The target is the Rho GTPase-activating protein gacY of Dictyostelium discoideum: APLEDVINRPDNPGEIPVLFEKGIAYLSRRGLQVEGLFRLSGANSQIKSLRQGFDQGEDVDLEDVEDVHTVAGLLKLYLRELPSPLFPFDLYSSFIEISKGEQTKPQKVESLKLLLSLLPPANKALSKHLFKFLGKVIENSSVNKMNSVNLSIVFAPNLLKDKEGNVMDAVADAQFVNQVVQLILDNINILF

The starting binder is an antibody Fv with heavy and light variable domains: VH: QVQLVQSGAEVKKPGSSVKVSCKASGGTFSDYAMNWVRQAPGQGLEWIGQIIPIFGTANYNAKFQGRVTITVDKSTTTAYMELSSLRSEDTAVYFCARGPYYDYWSGYFDYWGQGTTVTVSS VL: DIQMTQSPSSLSASVGDRVTITCKASQDISSYVAWYQQKPGKAPKFLIYAASSLQSGVPDRFSGSGSGTDFTLTISSLQPEDFATYFCQQYDSYPYTFGQGTKLEIK

Computed backbone of the complex, before any changes:
């Protein structure tokens, strides 16, 4: 379902999907010190089952989940399966041009600040919650081994995609997609 | 066109170590996990662990934790598996095997190396 | 660890026969099962993923089915090149585990 529709459901009291709210809360308590968070896999069948529960509007209780990688995987799966990516299709080329450009990093950060301000309200709210949480993951990277480089590799393909789906362009752009997400991760306090 | 070529057979004494190499060609080395799987004579297959080259980090079957180290050299597109404190029951054919590392729908091994026989005997 | 139990351990069949090999998981793994063929002295060859999805280049006489805990590999009409040992593998969760193998021999 589209992100805007999910946040308007009666069973979704906050400004972000309840799946994300519960997932971030769980991982804030139990995941920040876990090696390979977001990189390692949880049980695929459990991730699928949890996603289905949230999609059907069930009151899913993540406290019963023992494996933190299952909850991390749930968040990644949600982002990947959005009908329109968190960073929408019509902004894809704008994000890529920032990473391709020859501006200085401070100039690129200012361009990102403007570009992020153009996100729809639901996308902006989810982005803020996601990236503030990822900032906490980075702060704990000496233990969890997930720095901004590692997180950008994991999250970039889940956050931006080209609507046209051209395989040659996607391969050529992959480094720039990773780079722009890394730049966001390196500047969370400024951008959010 | 993907090809995984492993180092040659090894004969080792108990207590020593072995390091097996697996060179990948014909594909995108850093986009896949490299796995190590062994097969003792007349036995089934046993997953040892994996490394994801783009991250440079490994994860291991708990059975081997503390005795195995899996590494990668991205510049030569080569993965390595080193097994220490060898025992006779470590006698096996050791395979490298490539598979997707994406955490949803992943975990199967689409291309395999030819295998490296490691014999541990006095 | 998820245990994968194959049956039978071995079977004898003739060219042209239809054979079925089963694999049972110790817990629900949805459809996260792969199948491999291994000939003596060779590396395993990948056949099937997601319980039923055939890898490109695998003959369509091979098919897979199942979900939950019970899975099957079927060869609809055996060819001489199909005599081998077959393994199932779960990839629901770490550590990845294999069935003990089913040796398919010529009668």
């Amino acid at each position: 379902a589209p992100l805007e529709d999910v946040i308007n459901r009666p069973d979704n009291p906050g400004e972000i999907p309840v799946l994300f709210e519960k997932g971030i809360a769980y991982l804030s308590r139990r995941g920040l010190q876990v090696e390979g968070l977001f990189r390692l896999s949880g049980a695929n069948s459990q991730i699928k089952s949890l996603r289905q529960g949230f999609d059907q509007g069930e009151d899913v209780d993540l406290e019963d989940v023992e494996d933190v990688h299952t909850v991390a995987g749930l968040l990644k799966l949600y982002l990947r399966e959005l009908p329109s990516p968190l960073f929408p299709f019509d902004l894809y080329s704008s994000f890529i041009e920032i990473s391709k450009g020859e501006q200085t990093k401070p100039q690129k950060v200012e361009s990102l600040k403007l570009l992020l301000s153009l996100l729809p309200p639901a996308n902006k709210a989810l982005s803020k919650h996601l990236f503030k949480f990822l900032g906490k993951v980075i702060e704990n990277s000496s233990v969890n081994k997930m720095n901004s480089v590692n997180l950008s590799i994991v999250f970039a393909p889940n956050l931006l995609k080209d609507k046209e789906g051209n395989v040659m362009d996607a391969v050529a752009d992959a480094q720039f997609v990773n780079q722009v997400v890394q730049l966001i991760l390196d500047n969370i306090n400024i951008l959010f | 066109q993907v090809q995984l070529v492993q180092s040659g057979a090894e004969v080792k004494k108990p207590g020593s170590s072995v390091k097996v190499s697996c060179k990948a060609s014909g594909g995108t080395f850093s986009d896949y996990a490299m796995n190590w799987v062994r097969q003792a004579p007349g036995q089934g297959l046993e997953w040892i662990g994996q490394i994801i080259p783009i991250f440079g980090t490994a994860n291991y079957n708990a059975k081997f934790q503390g005795r195995v180290t899996i590494t990668v050299d991205k510049s030569t597109t080569t993965a390595y598996m080193e097994l220490s404190s060898l025992r006779s029951e470590d006698t096996a054919v050791y395979f490298c095997a490539r598979g997707p590392y994406y955490d949803y729908w992943s975990g199967y091994f689409d291309y395999w190396g030819q295998g490296t026989t490691v014999t541990v005997s006095s | 660890d998820i245990q994968m139990t194959q049956s039978p351990s071995s079977l004898s069949a003739s060219v042209g026969d239809r054979v079925t090999i089963t694999c049972k998981a110790s817990q629900d793994i949805s459809s996260y099962v792969a199948w491999y063929q291994q000939k003596p002295g060779k590396a395993p060859k990948f056949l099937i993923y997601a319980a039923s999805s055939l890898q490109s280049g695998v003959p369509d006489r091979f098919s897979g089915s199942g979900s939950g805990t019970d899975f099957t590999l079927t060869i609809s009409s055996l060819q001489p090149e199909d005599f081998a040992t077959y393994f199932c593998q779960q990839y629901d969760s770490y550590p990845y585990t294999f069935g003990q193998g089913t040796k398919l021999e010529i009668k």

The site combines a target loop, F38 to A43, with helical surfaces that include N44, S45, K76, L77, R80, I153 and V154. Heavy I54 and F55, in CDR-H2, cover the hydrophobic patch around target I153, and heavy T57 hydrogen bonds to target R39. In CDR-H3, heavy D103 forms a salt bridge with target K76, while heavy Y104 rests on target I47 and L77. The light chain holds target S41, A43, N44 and S45, with hydrogen bonds from light Y91 and D92.

Numbering is sequential along each chain and follows no antibody scheme. All structures and binding effects described here are computed predictions, not measurements.

Round 1 introduces heavy Y104F and W105H, and predicted binding is improved. Phenylalanine keeps the tyrosine's contacts with target I47 and L77 and adds G73 and K76, perhaps because a ring without a hydroxyl settles more easily on this surface. Neither residue at heavy 105 makes a steady contact. The credit cannot be divided between the mutations, and both enter the working design.

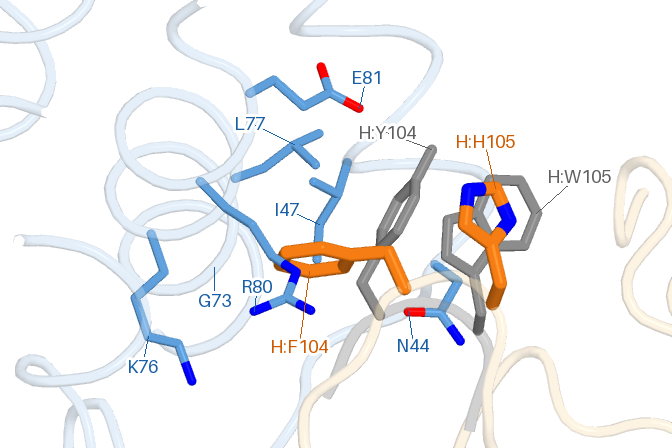
Heavy Y104F and W105H near target I47, G73, K76 and L77, with old side chains gray, new ones orange and target residues blue. Dashes in these pictures mark polar contacts in a single prediction; a bond that most other predictions lack is treated as absent in the text.

Round 2 makes light Y32W, in CDR-L1, and the variant is far less likely to bind, by the model. The tyrosine lies against target N44 and S45. With tryptophan, the binder cannot be placed reliably, so there are no new contacts to interpret. The larger ring may not fit where the light chain approaches the target backbone. Light Y32 stays.

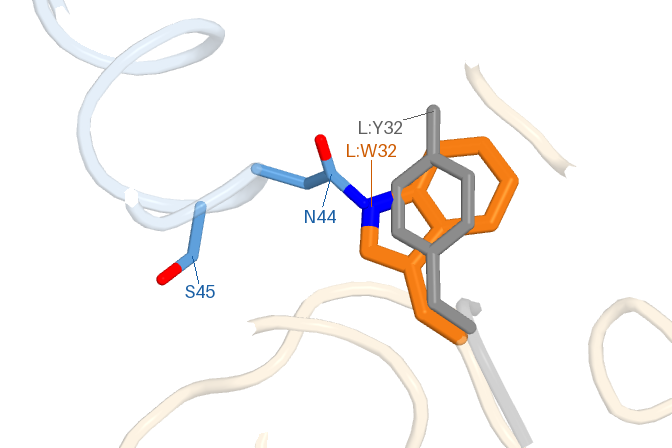
Light Y32W with target N44 and S45, the old binder overlaid on the new pose.

In round 3, heavy H105E gives a predicted gain. The histidine has no stable partner, and the glutamate only grazes target N44, while heavy D103 loses a salt bridge to target R80. These contacts do not explain the gain, although a negative charge may suit the neighborhood of target K48, K76 and R80. The working design now carries heavy F104 and E105.

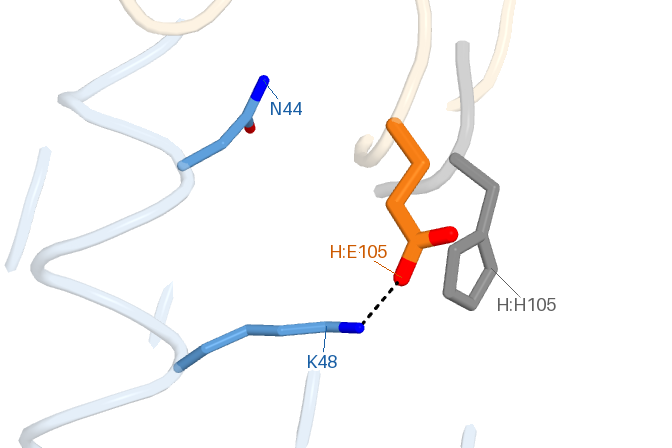
Heavy H105E beside target N44 and K48.

Round 4 pairs heavy F104W with E105Q, and predicted affinity falls. Phenylalanine contacts target G73, K76, L77 and R80, whereas tryptophan keeps only L77 and R80. Glutamine, like glutamate, stays at the margin, brushing target N44 and L77. Heavy N59 also leaves target L40, though light S30 gains a hydrogen bond to target K48. Either the bulkier ring or the lost charge could be responsible, and neither mutation is kept.

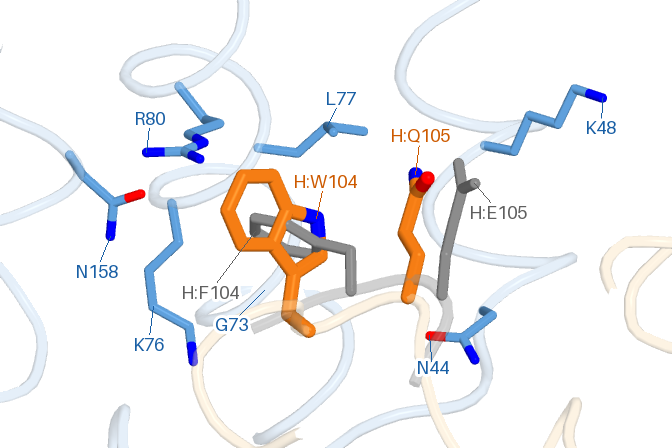
Heavy F104W and E105Q among target N44, G73, K76, L77 and R80.

Round 5 tries heavy E105L and S106T, leaving predicted binding essentially unchanged. Leucine reaches beyond target N44 to L77 and R80, but touches them all only lightly. At heavy 106, the serine's faint contact with target N44 becomes a backbone hydrogen bond, and heavy Y102 gains hydrogen bonds to target N158 and the P157 backbone. New hydrogen bonds often just replace bonds to water, which may be why these bring no net benefit. The working design stands.

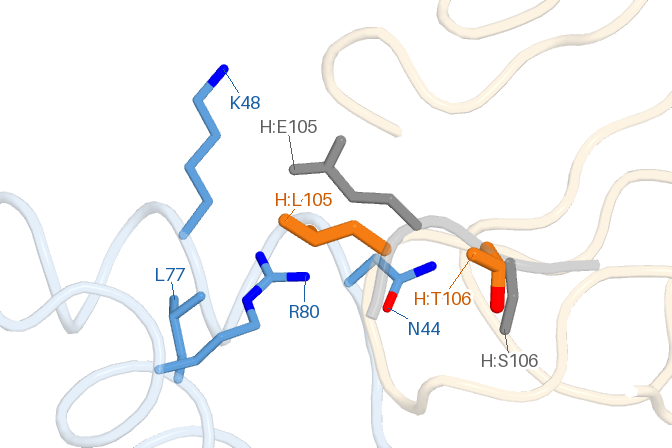
Heavy E105L and S106T with target N44, K48, L77 and R80.

In round 6, heavy F104M leaves predicted affinity about level. Methionine covers target G73, K76 and L77 as the ring does, gives up R80, and adds a backbone hydrogen bond to target N44. Heavy D103 regains its salt bridge with target R80. A flexible nonpolar chain can apparently stand in for the aromatic ring, but with no advantage, so heavy F104 remains.

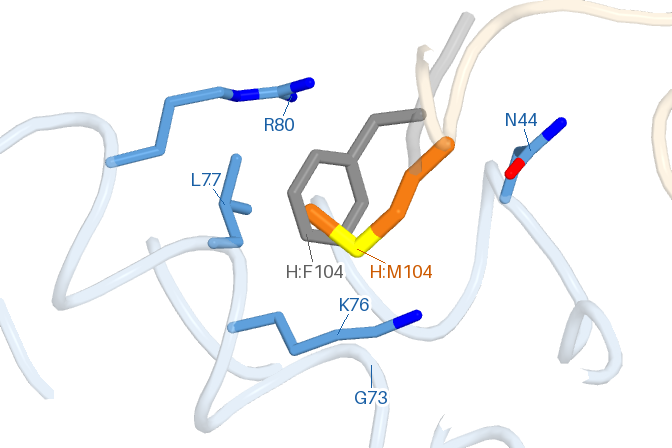
Heavy F104M against target N44, G73, K76, L77 and R80.

Round 7 shortens an acidic side chain with heavy E105D, and predicted binding is about the same. Where glutamate skims target N44, aspartate forms a salt bridge with target R80. An exposed ion pair must repay the cost of shedding water, and this one may merely break even. The working design keeps heavy E105.

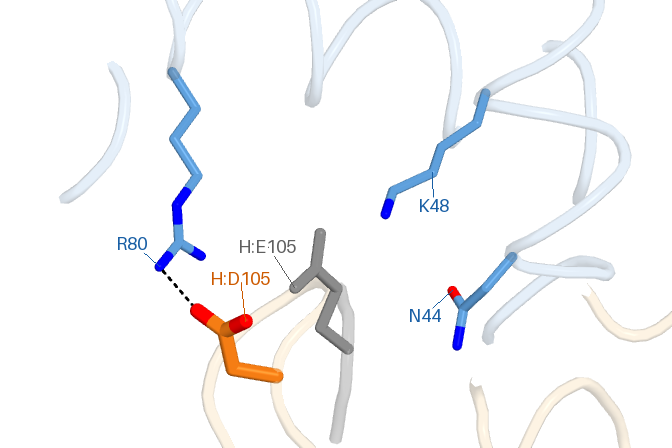
Heavy E105D near target N44, K48 and R80.

Round 8 combines heavy Q50E and E105W, with no clear predicted gain or loss. Heavy 50 has no lasting target contact as either residue. Tryptophan replaces the glutamate's glancing contact with packing on target N44, K48 and L77, while heavy F104 loses target G73. The added packing may be offset by that loss or by the relocated charge, and neither mutation is adopted.

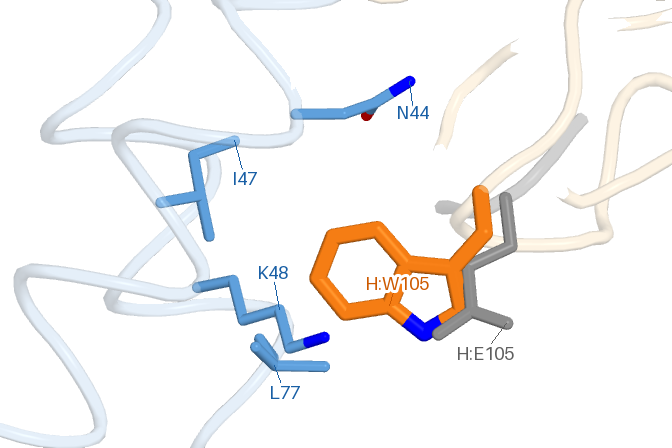
Heavy E105W with target N44, I47, K48 and L77.

Round 9 combines heavy E105W with S106T, and predicted affinity rises. Tryptophan spreads over target N44, I47, K48 and L77, a surface that glutamate hardly reaches. Heavy T106 again makes the backbone hydrogen bond to target N44 that serine lacks, and heavy D103 pairs with target R80. This variant differs from that of round 5 only at heavy 105, so alongside threonine, tryptophan outperforms leucine, plausibly through its broader face. Both mutations join the working design.

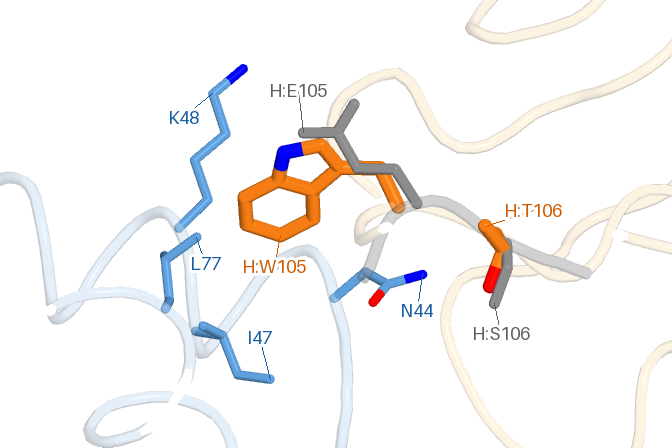
Heavy E105W and S106T beside target N44, I47, K48 and L77.

In round 10, heavy N59Y and T106S produce a large predicted loss. Tyrosine sits on target L40 just as asparagine does, while serine gives up the hydrogen bond to target N44. Elsewhere, heavy Y101 loses its hydrogen bond to the target R39 backbone, light D92 stops packing against target S45, and heavy D103 switches from target R80 to K76. The disturbance seems to spread across the interface, but cannot be assigned to either mutation. Both are discarded.

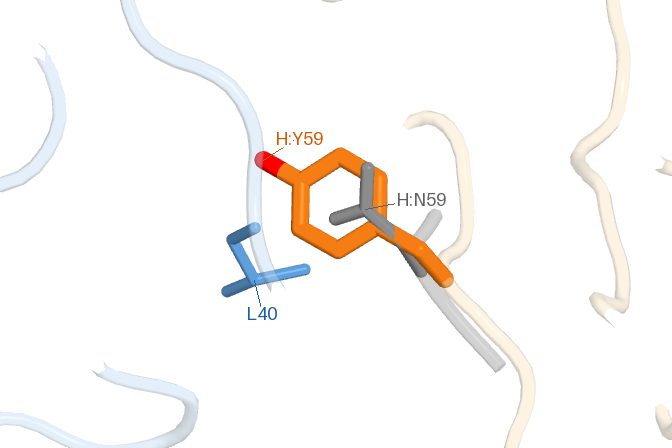
Heavy N59Y next to target L40.

Round 11 makes heavy T106S, Y108A and Y111I, and predicted binding is sharply reduced. Serine again lacks the bond to target N44. Heavy 108 and 111 have no steady target contacts before or after, yet heavy N59 loses target L40 and heavy Y101 loses the target R39 backbone. The two tyrosines may support the shape of CDR-H3, though their effect is not separated from that of the serine. The working design is unaltered.

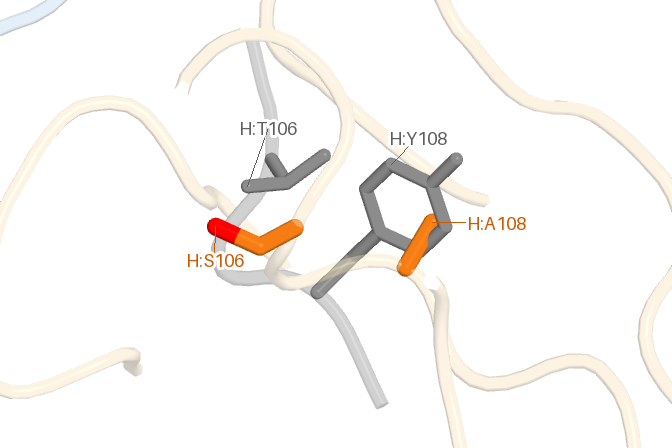
Heavy T106S and Y108A, with no target residue near enough to be drawn.

Round 12 brings heavy D31Y, T57E, W105E and T106S, and the variant is predicted to bind slightly more tightly. In CDR-H1, the tyrosine just reaches target A174 and N178, where aspartate has no steady contact. Heavy E57 still lies against target R39, but loses the threonine's hydrogen bond and sits near the like charge of target E35. The reversions at heavy 105 and 106 trade packing and a hydrogen bond for faint contact with target N44.

The contacts do not account for this small gain, which does show that heavy S106 is tolerable in some settings. All four mutations pass into the working design.

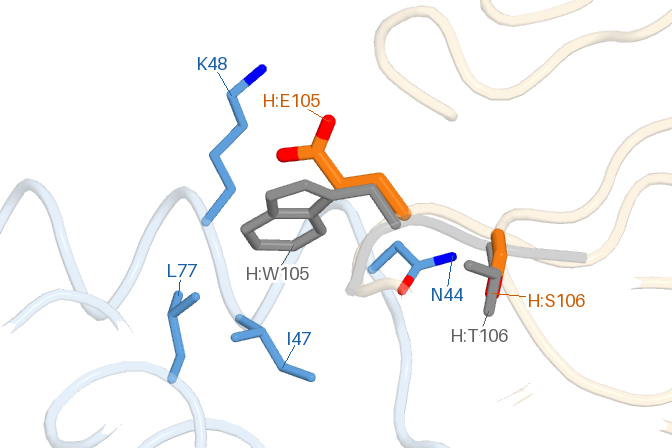
Heavy W105E and T106S near target N44, I47, K48 and L77.

Round 13 tests heavy F104Y and E105H, and predicted affinity falls steeply. The binder adopts a different pose. Phenylalanine lies on target K76, L77 and R80, but tyrosine moves to target S41 and N44 and hydrogen bonds to the backbone of G42 and N44. Histidine exchanges the glutamate's slight contact for hydrogen bonds to target N44 and R80. These bonds presumably fail to compensate for the altered fit, and both mutations are dropped.

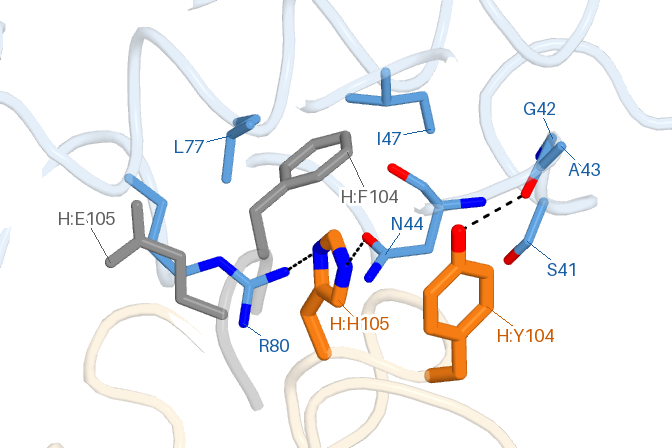
Heavy F104Y and E105H with target S41, G42, N44, L77 and R80, the old binder overlaid on the new pose.

In round 14, heavy F104T and light S93R yield a slight predicted gain. Threonine surrenders the ring's packing on target K76, L77 and R80, retaining only a trace of contact with R80, and heavy Y101 loses its bond to the target R39 backbone. Light R93 keeps the serine's contact with target A43 and adds a hydrogen bond to target S45. That bond may outweigh the losses, but neither mutation is tested alone. The working design takes both.

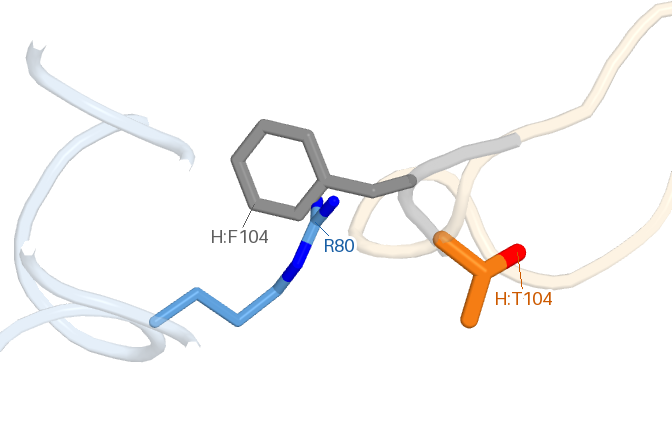
Heavy F104T near target R80, the old binder overlaid on the new pose.

Round 15 introduces heavy E105W and Y108P, and the variant is predicted to bind more weakly. Heavy E105 by now forms a salt bridge with target R80, which tryptophan forfeits while only brushing target S41 and N44. Heavy 108 remains without a steady contact. Proline restricts the backbone and may keep the loop from seating the tryptophan. Neither mutation is carried forward.

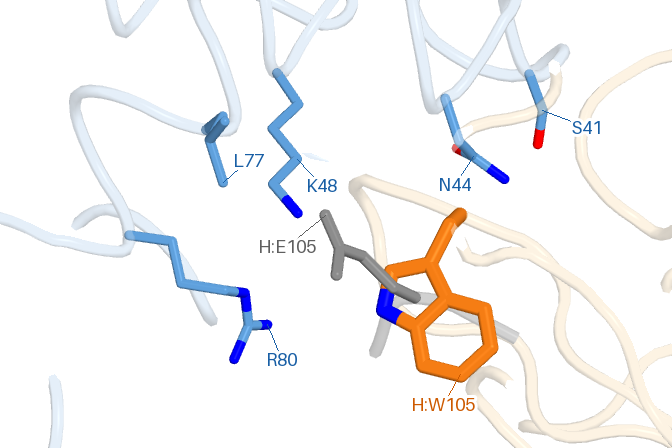
Heavy E105W with target S41, N44, K48, L77 and R80.

Round 16 pairs heavy I52Y with E105W, and predicted binding is improved. Tryptophan again removes the salt bridge, but here it packs against target N44, K76, L77 and R80, covering much of the surface once held by heavy F104. The small heavy T104 may leave it room. Heavy 52 has no steady target contact before or after, so any contribution from it is probably indirect. Both mutations are kept.

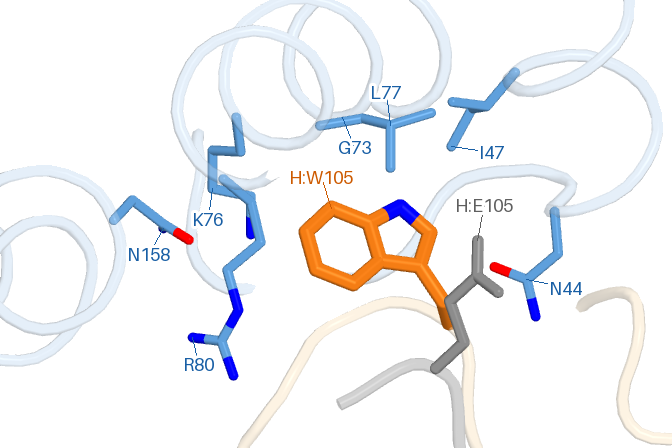
Heavy E105W among target N44, K76, L77 and R80.

This working design is the best overall, with a confidently modelled interface and predicted binding far better than at the start. It carries heavy D31Y, I52Y, T57E and Y104T and light S93R, with heavy 105 back to its original tryptophan.

The final sequence is: VH: QVQLVQSGAEVKKPGSSVKVSCKASGGTFSYYAMNWVRQAPGQGLEWIGQIYPIFGEANYNAKFQGRVTITVDKSTTTAYMELSSLRSEDTAVYFCARGPYYDTWSGYFDYWGQGTTVTVSS VL: DIQMTQSPSSLSASVGDRVTITCKASQDISSYVAWYQQKPGKAPKFLIYAASSLQSGVPDRFSGSGSGTDFTLTISSLQPEDFATYFCQQYDRYPYTFGQGTKLEIK

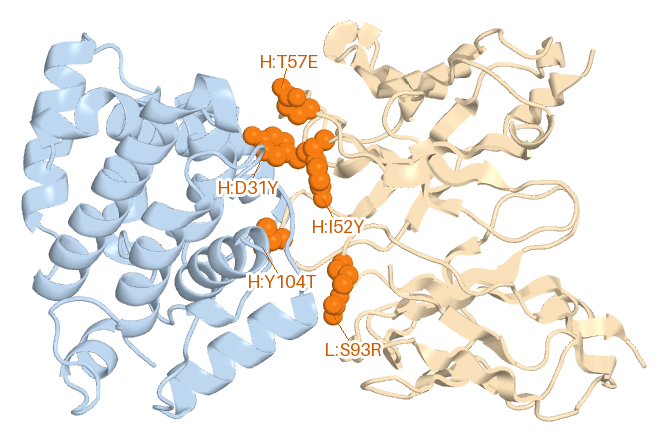
The final complex, with the target pale blue, the binder pale orange and side chains that differ from the start as orange spheres.

Against gacY, the predictions favor a binder that holds three neighboring surfaces. Around target S41 to S45, they favor a close, polar fit, with hydrogen bonds from light Y91, D92 and R93 and packing from light S30, Y32 and Y94. Around target R39, I153 and V154, the best model uses nonpolar and aromatic side chains at heavy I54, F55 and Y102, although these positions are never varied. Heavy Y31 extends this edge to target A174 and N178.

On target K76, L77 and R80, the predictions favor a large nonpolar side chain from CDR-H3, either phenylalanine or methionine at heavy 104 or tryptophan at heavy 105, with acidic heavy D103 nearby to pair with a basic residue. The value of that tryptophan depends on its neighbors, and glutamate also serves at heavy 105.

The predictions disfavor tryptophan at light 32, as well as the combinations that enlarge heavy F104, put tyrosine at heavy 59 or replace heavy Y108. They give little reason to add a salt bridge or hydrogen bond for its own sake, especially when it comes with a shift in the pose.